Side-chain changes in a minibinder against a HicB family antitoxin

The target was a type II toxin-antitoxin system HicB family antitoxin from a candidate division KSB1 bacterium.

Target sequence: MNKTQAGFIVLTVIFKFEDDVWTAECKELGTATFGDTIQEAERDIQEAILLHLNTLEQVGERERFFREHDIEIYPTKPQMMHIDLPFDPGILVSQRIEPVNQLVCA

Starting binder sequence: MLSKEVREEYIRFAAENGIDEEITEENLDKLDEAIANGLPEKSAELVLEFFKQAHLGGELLEIEEVVKEPDGFHLDIPPKQ

Co-folded model of the target and the binder:
Amino acid sequence: MNKTQAGFIVLTVIFKFEDDVWTAECKELGTATFGDTIQEAERDIQEAILLHLNTLEQVGERERFFREHDIEIYPTKPQMMHIDLPFDPGILVSQRIEPVNQLVCA
Amino acid sequence: MLSKEVREEYIRFAAENGIDEEITEENLDKLDEAIANGLPEKSAELVLEFFKQAHLGGELLEIEEVVKEPDGFHLDIPPKQ
Repeated sequence: MNKTQAGFIVLTVIFKFEDDVWTAECKELGTATFGDTIQEAERDIQEAILLHLNTLEQVGERERFFREHDIEIYPTKPQMMHIDLPFDPGILVSQRIEPVNQLVCA
Repeated sequence: MLSKEVREEYIRFAAENGIDEEITEENLDKLDEAIANGLPEKSAELVLEFFKQAHLGGELLEIEEVVKEPDGFHLDIPPKQ
């Protein structure tokens, strides 16, 4: 009997202000969004990440994608997330912890 | 230092959204310390804007530690209890 249990992945979102717009790009998934404010870009990238992950699972490509992009699934929620602030005031890099279902062999 | 306008706006946001005053002051104090150590003021302002959006999405972010690195700053944020 196959079982599922919660796992967690850590994704990296890079926010940049260029040409009067904010962009948000998830480094691991390659999805990007735009907004007039960092808040708008953050909200939209959150939705895009969830859609991308759901699509990968629906088409059965998640495990191959995670392996190819070195995305590790942790069995417990990471106890710390990080925000990196380079000395460029138009850049903010954040981690995002996403729950995922992990299939385990029984 | 964060400007008085920025600090007051964040404090007002926190009060309106039920964020513990102690957490709010700690976040602001840690960002002021980071600015004193070389973090651009605009970067600290971006952190506050990011925290506001995260809270509206259901996450309360509290800065546990600020670490200066050769290429910038690194904020450690524990997951929400």

All structures and binding effects described here are model predictions, and experiments might show something different.

The first mutant changed binder Lys52 to Val and Asp71 to Ser, and it ranked far below the starting design. Lys52, in the third helix, had made no lasting contact with the target, while Asp71, in a loop, had only grazed target Pro86 and Phe87. The mutant could not be placed on the target with confidence. Valine favors helices less than lysine does, and aspartate often stabilizes turns, so either change might have disturbed the binder's own shape. The starting design remained the running best.

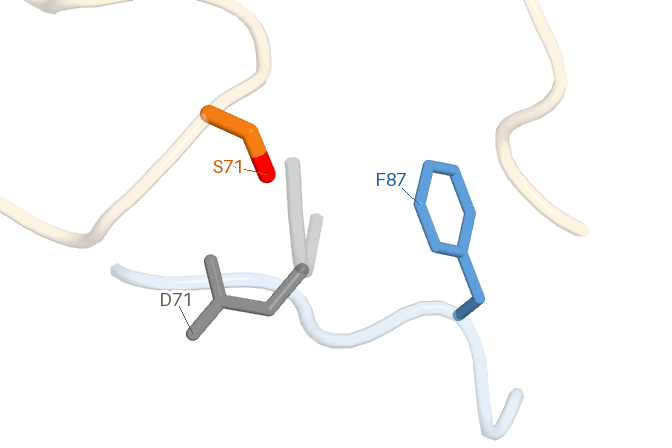
Binder Asp71 to Ser near target Phe87, with the mutant laid onto the earlier pose, the old side chain in gray, the new one in orange and the target in blue. Each close-up shows one of several predicted models, with close polar atoms joined by dashes; the text goes by what most predictions agree on, which may be fewer bonds.

Changing binder Gly38 to Ala was expected to hurt binding greatly. This loop glycine had only brushed target Phe87, yet with alanine in its place no reliable binding pose emerged. Glycine can adopt backbone angles that strain other residues, and the loop may have needed that freedom to position the neighboring Leu39 against target Leu85. The change was dropped.

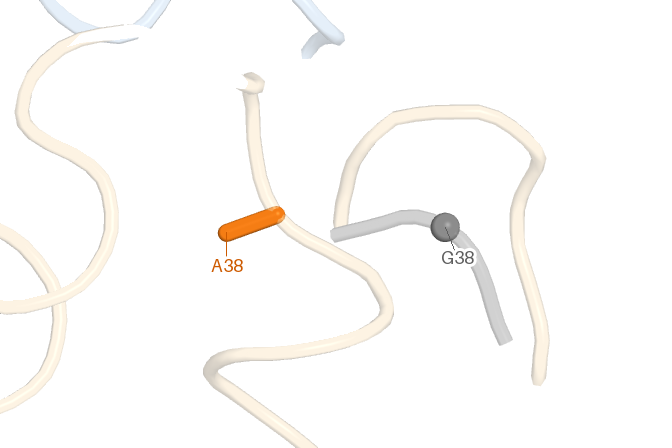
Binder Gly38 to Ala, with the mutant laid onto the earlier pose and no target residue close enough to be drawn.

The mutant with binder Pro78 changed to Arg ranked higher than the starting design. Position 78 lay in the binder's second strand, which paired with a target strand, and both proline and arginine rested against target Met80. Nearby, binder Pro79 gained contact with target Met81 and lost it with Gln79, while binder Asp76 lost contact with Met80. Arginine formed no salt bridge, so the benefit may have come from a backbone better suited to a strand, with the long side chain still able to cover the methionine. This mutant became the running best.

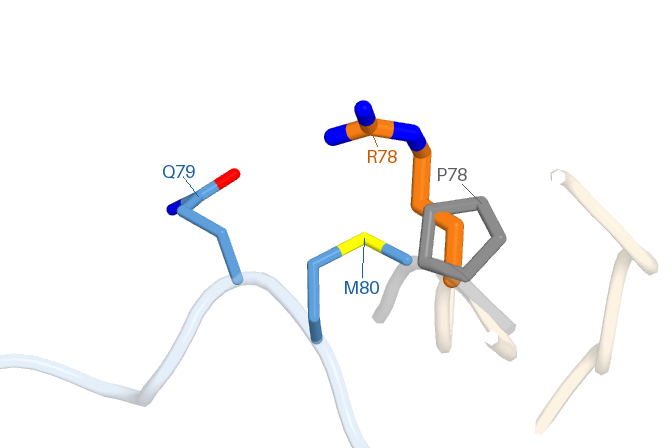
Binder Pro78 to Arg, shown with target Gln79 and Met80.

Binder Lys68 to Tyr, combined with Phe73 to Leu, ranked far lower than the running best. In the first strand, Tyr68 lost the faint contact that lysine had made with target Phe87. In the second, Leu73 kept the backbone hydrogen bond to target Leu85 and lay against both Leu85 and Phe87. Some contacts appeared elsewhere, including a backbone hydrogen bond from binder Asp71 to target Phe87, while binder His74 lost its hydrogen bond to target His82. An aromatic ring may suit Phe87 better than leucine does, but the contacts did not account for so large a drop. Neither change was kept.

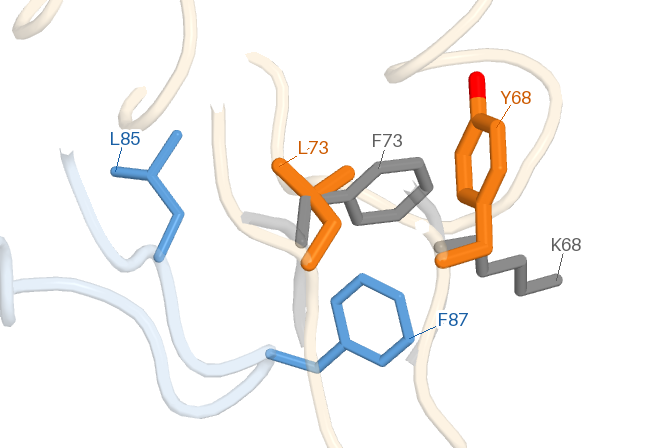
Binder Phe73 to Leu and Lys68 to Tyr, shown with target Leu85 and Phe87.

Changing binder Phe50 to His and Phe51 to Ile left the ranking about where it was. From the third helix, Phe50 had reached into a largely hydrophobic patch formed by target Phe15, Glu42, Ile83, Leu92 and Ser94. Histidine gave up most of this contact but stayed against Glu42 and formed a hydrogen bond with it. Ile51 lost the slight contact that phenylalanine had made with target Ile83, and binder Glu49 gained contact with target Ile38. The new polar interaction may have offset the lost hydrophobic burial. The running best was unchanged.

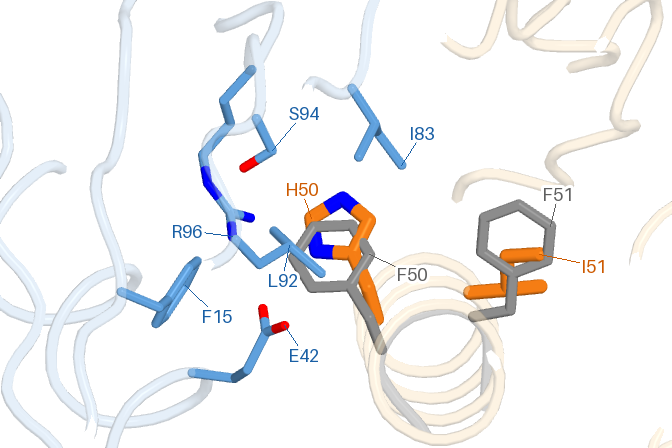
Binder Phe50 to His and Phe51 to Ile, shown with target Phe15, Glu42, Ile83, Leu92, Ser94 and Arg96.

Together, binder Gln53 to Ala and Asp76 to Val were expected to help. Gln53, in the third helix, had lain against target Gln39 and Glu42, and the smaller alanine still reached Gln39. On the second strand, Val76 traded the aspartate's hydrogen bond to target His82 for nonpolar contact with Met80 and His82. Alanine favors helices and valine favors strands, and valine also removed a negative charge facing a target strand that carried Asp84. Either change could have supplied the gain, and both passed into the new running best.

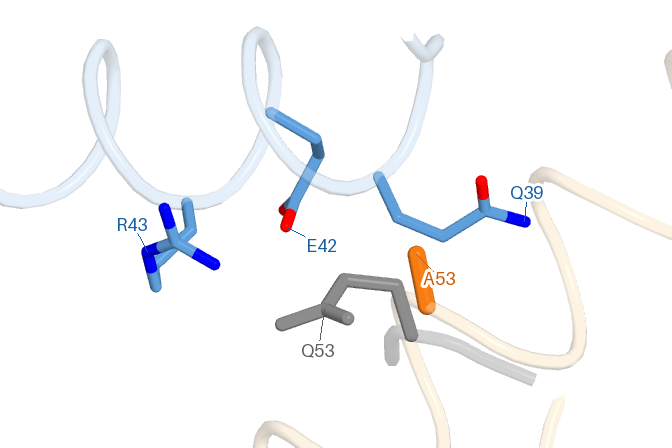
Binder Gln53 to Ala, shown with target Gln39, Glu42 and Arg43.

A lower rank followed when binder Phe50 was changed to Ser and His74 to Phe. Serine was too short to fill the patch around target Phe15, Ile83, Leu92 and Ser94, and it only skimmed Glu42, without the hydrogen bond that histidine had made there. Binder Leu46 also lost contact with target Leu92. On the second strand, Phe74 lay against target His82 and Asp84 but could not reproduce the hydrogen bonds of His74 to them. Both sites had plausibly lost something useful, despite a few new contacts elsewhere, and the mutant was set aside.

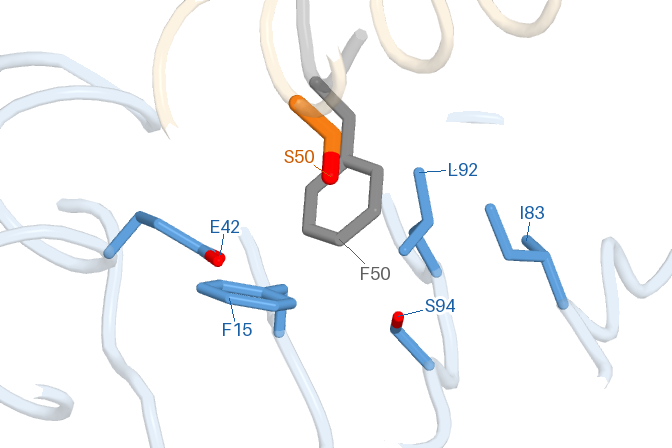
Binder Phe50 to Ser, shown with target Phe15, Glu42, Ile83, Leu92 and Ser94.

Binder Leu75 to Glu was expected to hurt. Leucine, in the second strand, had nestled against target Ile83 and Leu85. Glutamate preserved the backbone hydrogen bond to Ile83 and still touched Leu85, but its side chain no longer lay against Ile83. The strands thus stayed paired, and the penalty probably came from putting a charged group among hydrophobic side chains. Leu75 was retained.

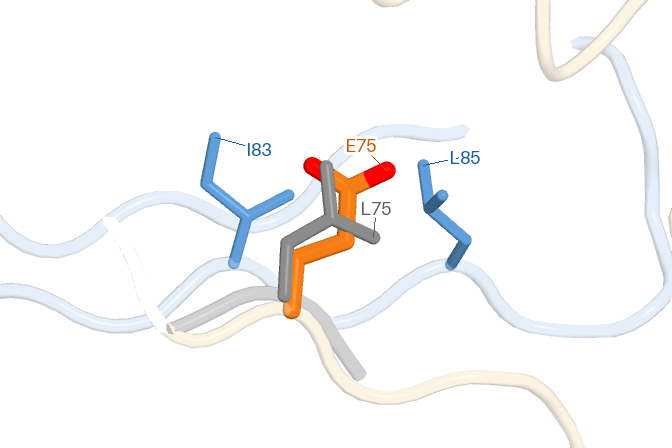
Binder Leu75 to Glu, shown with target Ile83 and Leu85.

Changing binder Ile77 to Val made no appreciable difference to the ranking. Both residues formed a backbone hydrogen bond with target Met81 and made side-chain contact with Met81 and Ile83. Valine is a methyl group smaller but shares isoleucine's branched, strand-favoring shape, which seemed sufficient here. The running best kept its isoleucine.

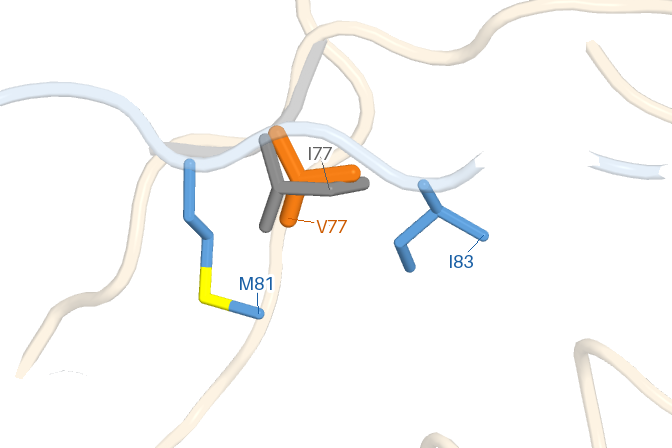
Binder Ile77 to Val, shown with target Met81 and Ile83.

The mutant carrying binder Leu39 to Met and Phe51 to Lys ranked about level with the running best. Methionine took over the loop leucine's contact with target Leu85, and the adjacent binder Pro40 gained contact with target Phe87. Lys51, like the earlier isoleucine, had no persistent partner on the target. Position 39 therefore appeared to accept another flexible hydrophobic residue, and position 51 seemed to contribute little. Neither change was carried forward.

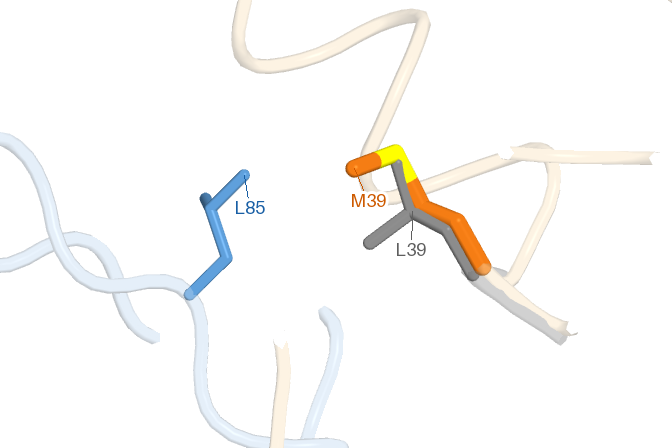
Binder Leu39 to Met, shown with target Leu85.

With binder Ser43 changed to Ala and Glu49 to Gln, the design ranked much lower. Both positions were in the third helix, where Ser43 had lightly touched target Pro86 and Pro89, and Glu49 had hydrogen-bonded to target Gln39 through both backbone and side chain. The mutant's position on the target was too uncertain to yield new contacts. The loss of the serine hydroxyl or of the glutamate charge may have mattered, but their effects could not be separated. Both original residues stayed.

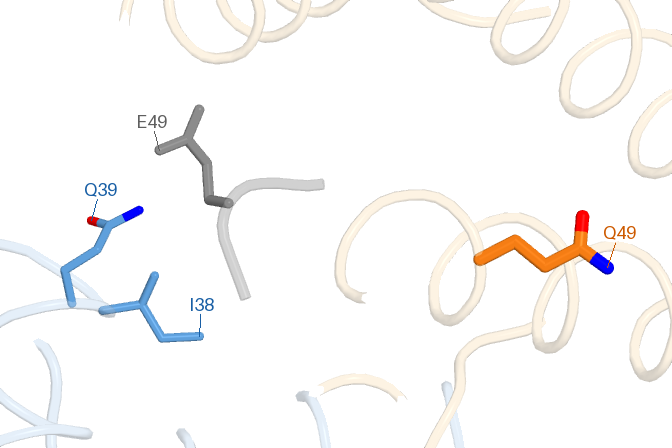
Binder Glu49 to Gln beside target Ile38 and Gln39, with the mutant laid onto the earlier pose.

Binder His74 to Arg, made together with Ile77 to Val, ranked higher. Arginine kept the histidine's hydrogen bond and close contact with target His82, and replaced the hydrogen bond to target Asp84 with a salt bridge. Val77 made the same contacts as isoleucine. Elsewhere, binder Leu61 gained contact with target Met81, and binder Val76 lost contact with His82. Since Ile77 to Val alone had been neutral in the same background, the gain most likely came from Arg74 and its charge pairing with Asp84. The running best now included both changes.

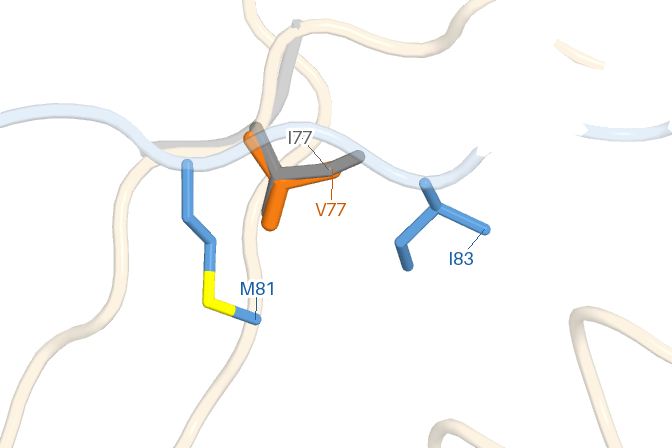
Binder Ile77 to Val, shown with target Met81 and Ile83.

Changing binder Leu46 to Ala and Gly57 to Asn was expected neither to help nor to hurt. Both lay in the third helix. Leucine had sat against target Trp22, Ile38 and Leu92, which alanine could only just reach. Asn57 formed a hydrogen bond with target Gln46, where glycine had made only glancing contact. Either that bond compensated for the smaller side chain at position 46, or the leucine mattered less than its contacts suggested. The running best stood.

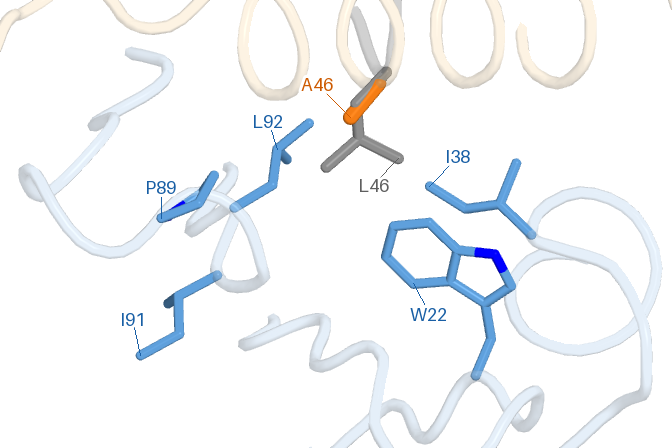
Binder Leu46 to Ala, shown with target Trp22, Ile38, Pro89, Ile91 and Leu92.

The combination of binder Phe50 to Lys and Phe73 to Tyr ranked far lower, and the binder shifted on the target. Lys50 left most of the phenylalanine's patch, lying along target Leu85 and Leu92 and hydrogen-bonding to the backbone of Pro86, Asp88 and Ile91. Binder Leu56 moved against target Phe15 and Ile38, while binder Leu39 lost target Leu85 and binder Leu46 lost target Trp22 and Leu92. Tyr73 kept the contacts of Phe73. This pattern suggested that the charged lysine had displaced the helix in reaching polar partners, although a contribution from tyrosine could not be excluded. The mutant was discarded.

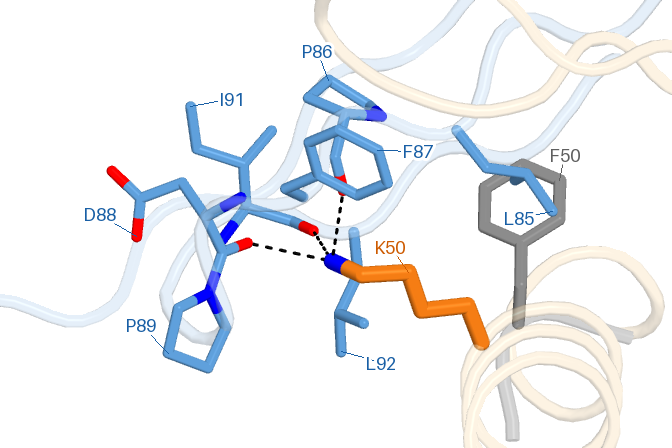
Binder Phe50 to Lys, with the old binder laid onto the new pose, shown with target Leu85, Pro86, Phe87, Asp88, Pro89, Ile91 and Leu92.

On its own, binder Gly57 to Asn ranked about the same as the running best. Asparagine reached target Gln46 more fully than glycine had and hydrogen-bonded to both Gln46 and Glu42, while binder Ala53 lost contact with Glu42. Hydrogen bonds at an exposed edge often gain little because they replace bonds to water. The result also made it less likely that Asn57 had concealed a large cost of Leu46 to Ala. Gly57 was retained.

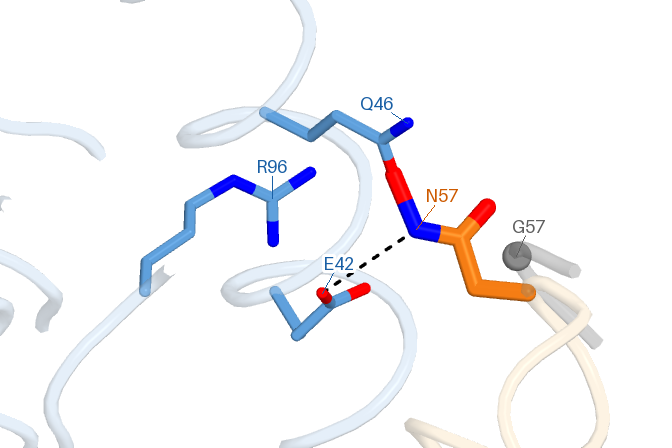
Binder Gly57 to Asn, shown with target Glu42, Gln46 and Arg96.

No clear shift in rank came from changing binder Glu62 to Leu and Pro79 to Ile. Position 62, in the first strand, did not engage the target with either residue. At the end of the second strand, Ile79 kept the proline's contact with target Met81, reached Ile97, and added a backbone hydrogen bond to Gln79. However, binder Val76 lost contact with target Met80, as did binder Ala53 with target Glu42, so gains and losses may have balanced. These changes were not adopted.

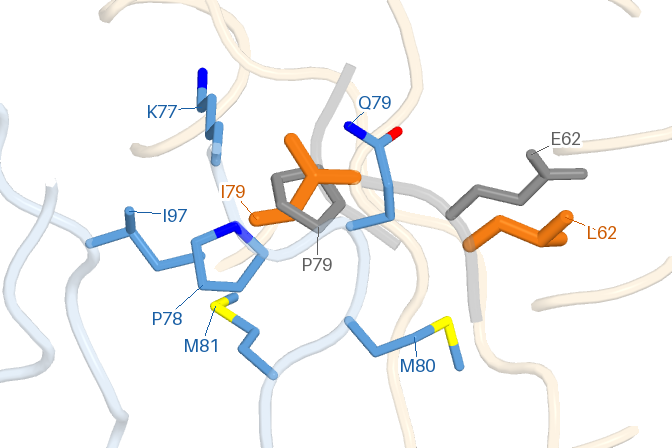
Binder Pro79 to Ile and Glu62 to Leu, shown with target Lys77, Pro78, Gln79, Met80, Met81 and Ile97.

The best design overall carried Gln53 to Ala, His74 to Arg, Asp76 to Val, Ile77 to Val and Pro78 to Arg. It ranked far above the starting design, and its interface was predicted with confidence.

Final binder sequence: MLSKEVREEYIRFAAENGIDEEITEENLDKLDEAIANGLPEKSAELVLEFFKAAHLGGELLEIEEVVKEPDGFRLVVRPKQ

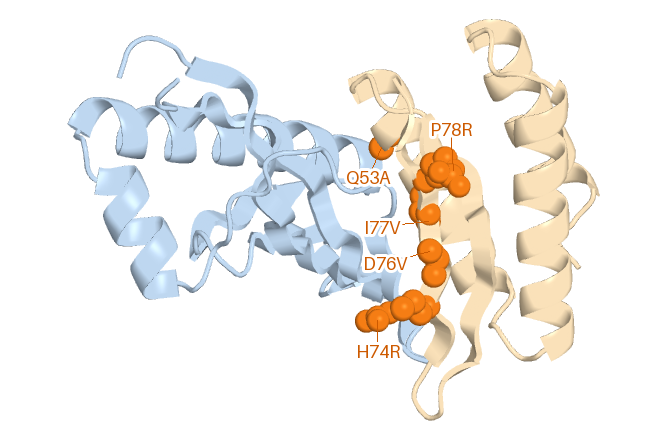
The whole final complex, with the target in pale blue, the binder in pale orange and the side chains that differ from the start as orange spheres.

The predictions favored a binder that paired its second strand with target Met81 to Leu85, through backbone hydrogen bonds from positions 73, 75 and 77. One face of that strand was best kept hydrophobic, with phenylalanine at 73 beside target Phe87, leucine at 75 against Ile83 and Leu85, and valine or isoleucine at 77 against Met81 and Ile83. On the other face, the preferred design had a positive charge at 74 to meet target Asp84, with valine at 76 and arginine in place of proline at 78 lying along Met80.

Beside the strand, the predictions favored a ring at binder position 50, either phenylalanine in the patch around target Phe15, Ile83 and Leu92 or histidine bonded to Glu42. Glu49 and a small residue at 53 met target Gln39, and leucine or methionine at binder position 39 covered target Leu85. Positions 46, 51, 57, 62 and 79 appeared more tolerant, and extra hydrogen bonds at the edges brought no clear predicted gain. The clearest changes to avoid were a negative charge at 75 and alanine in place of Gly38. Serine or lysine at 50 also looked unfavorable, though each was tested only alongside another change.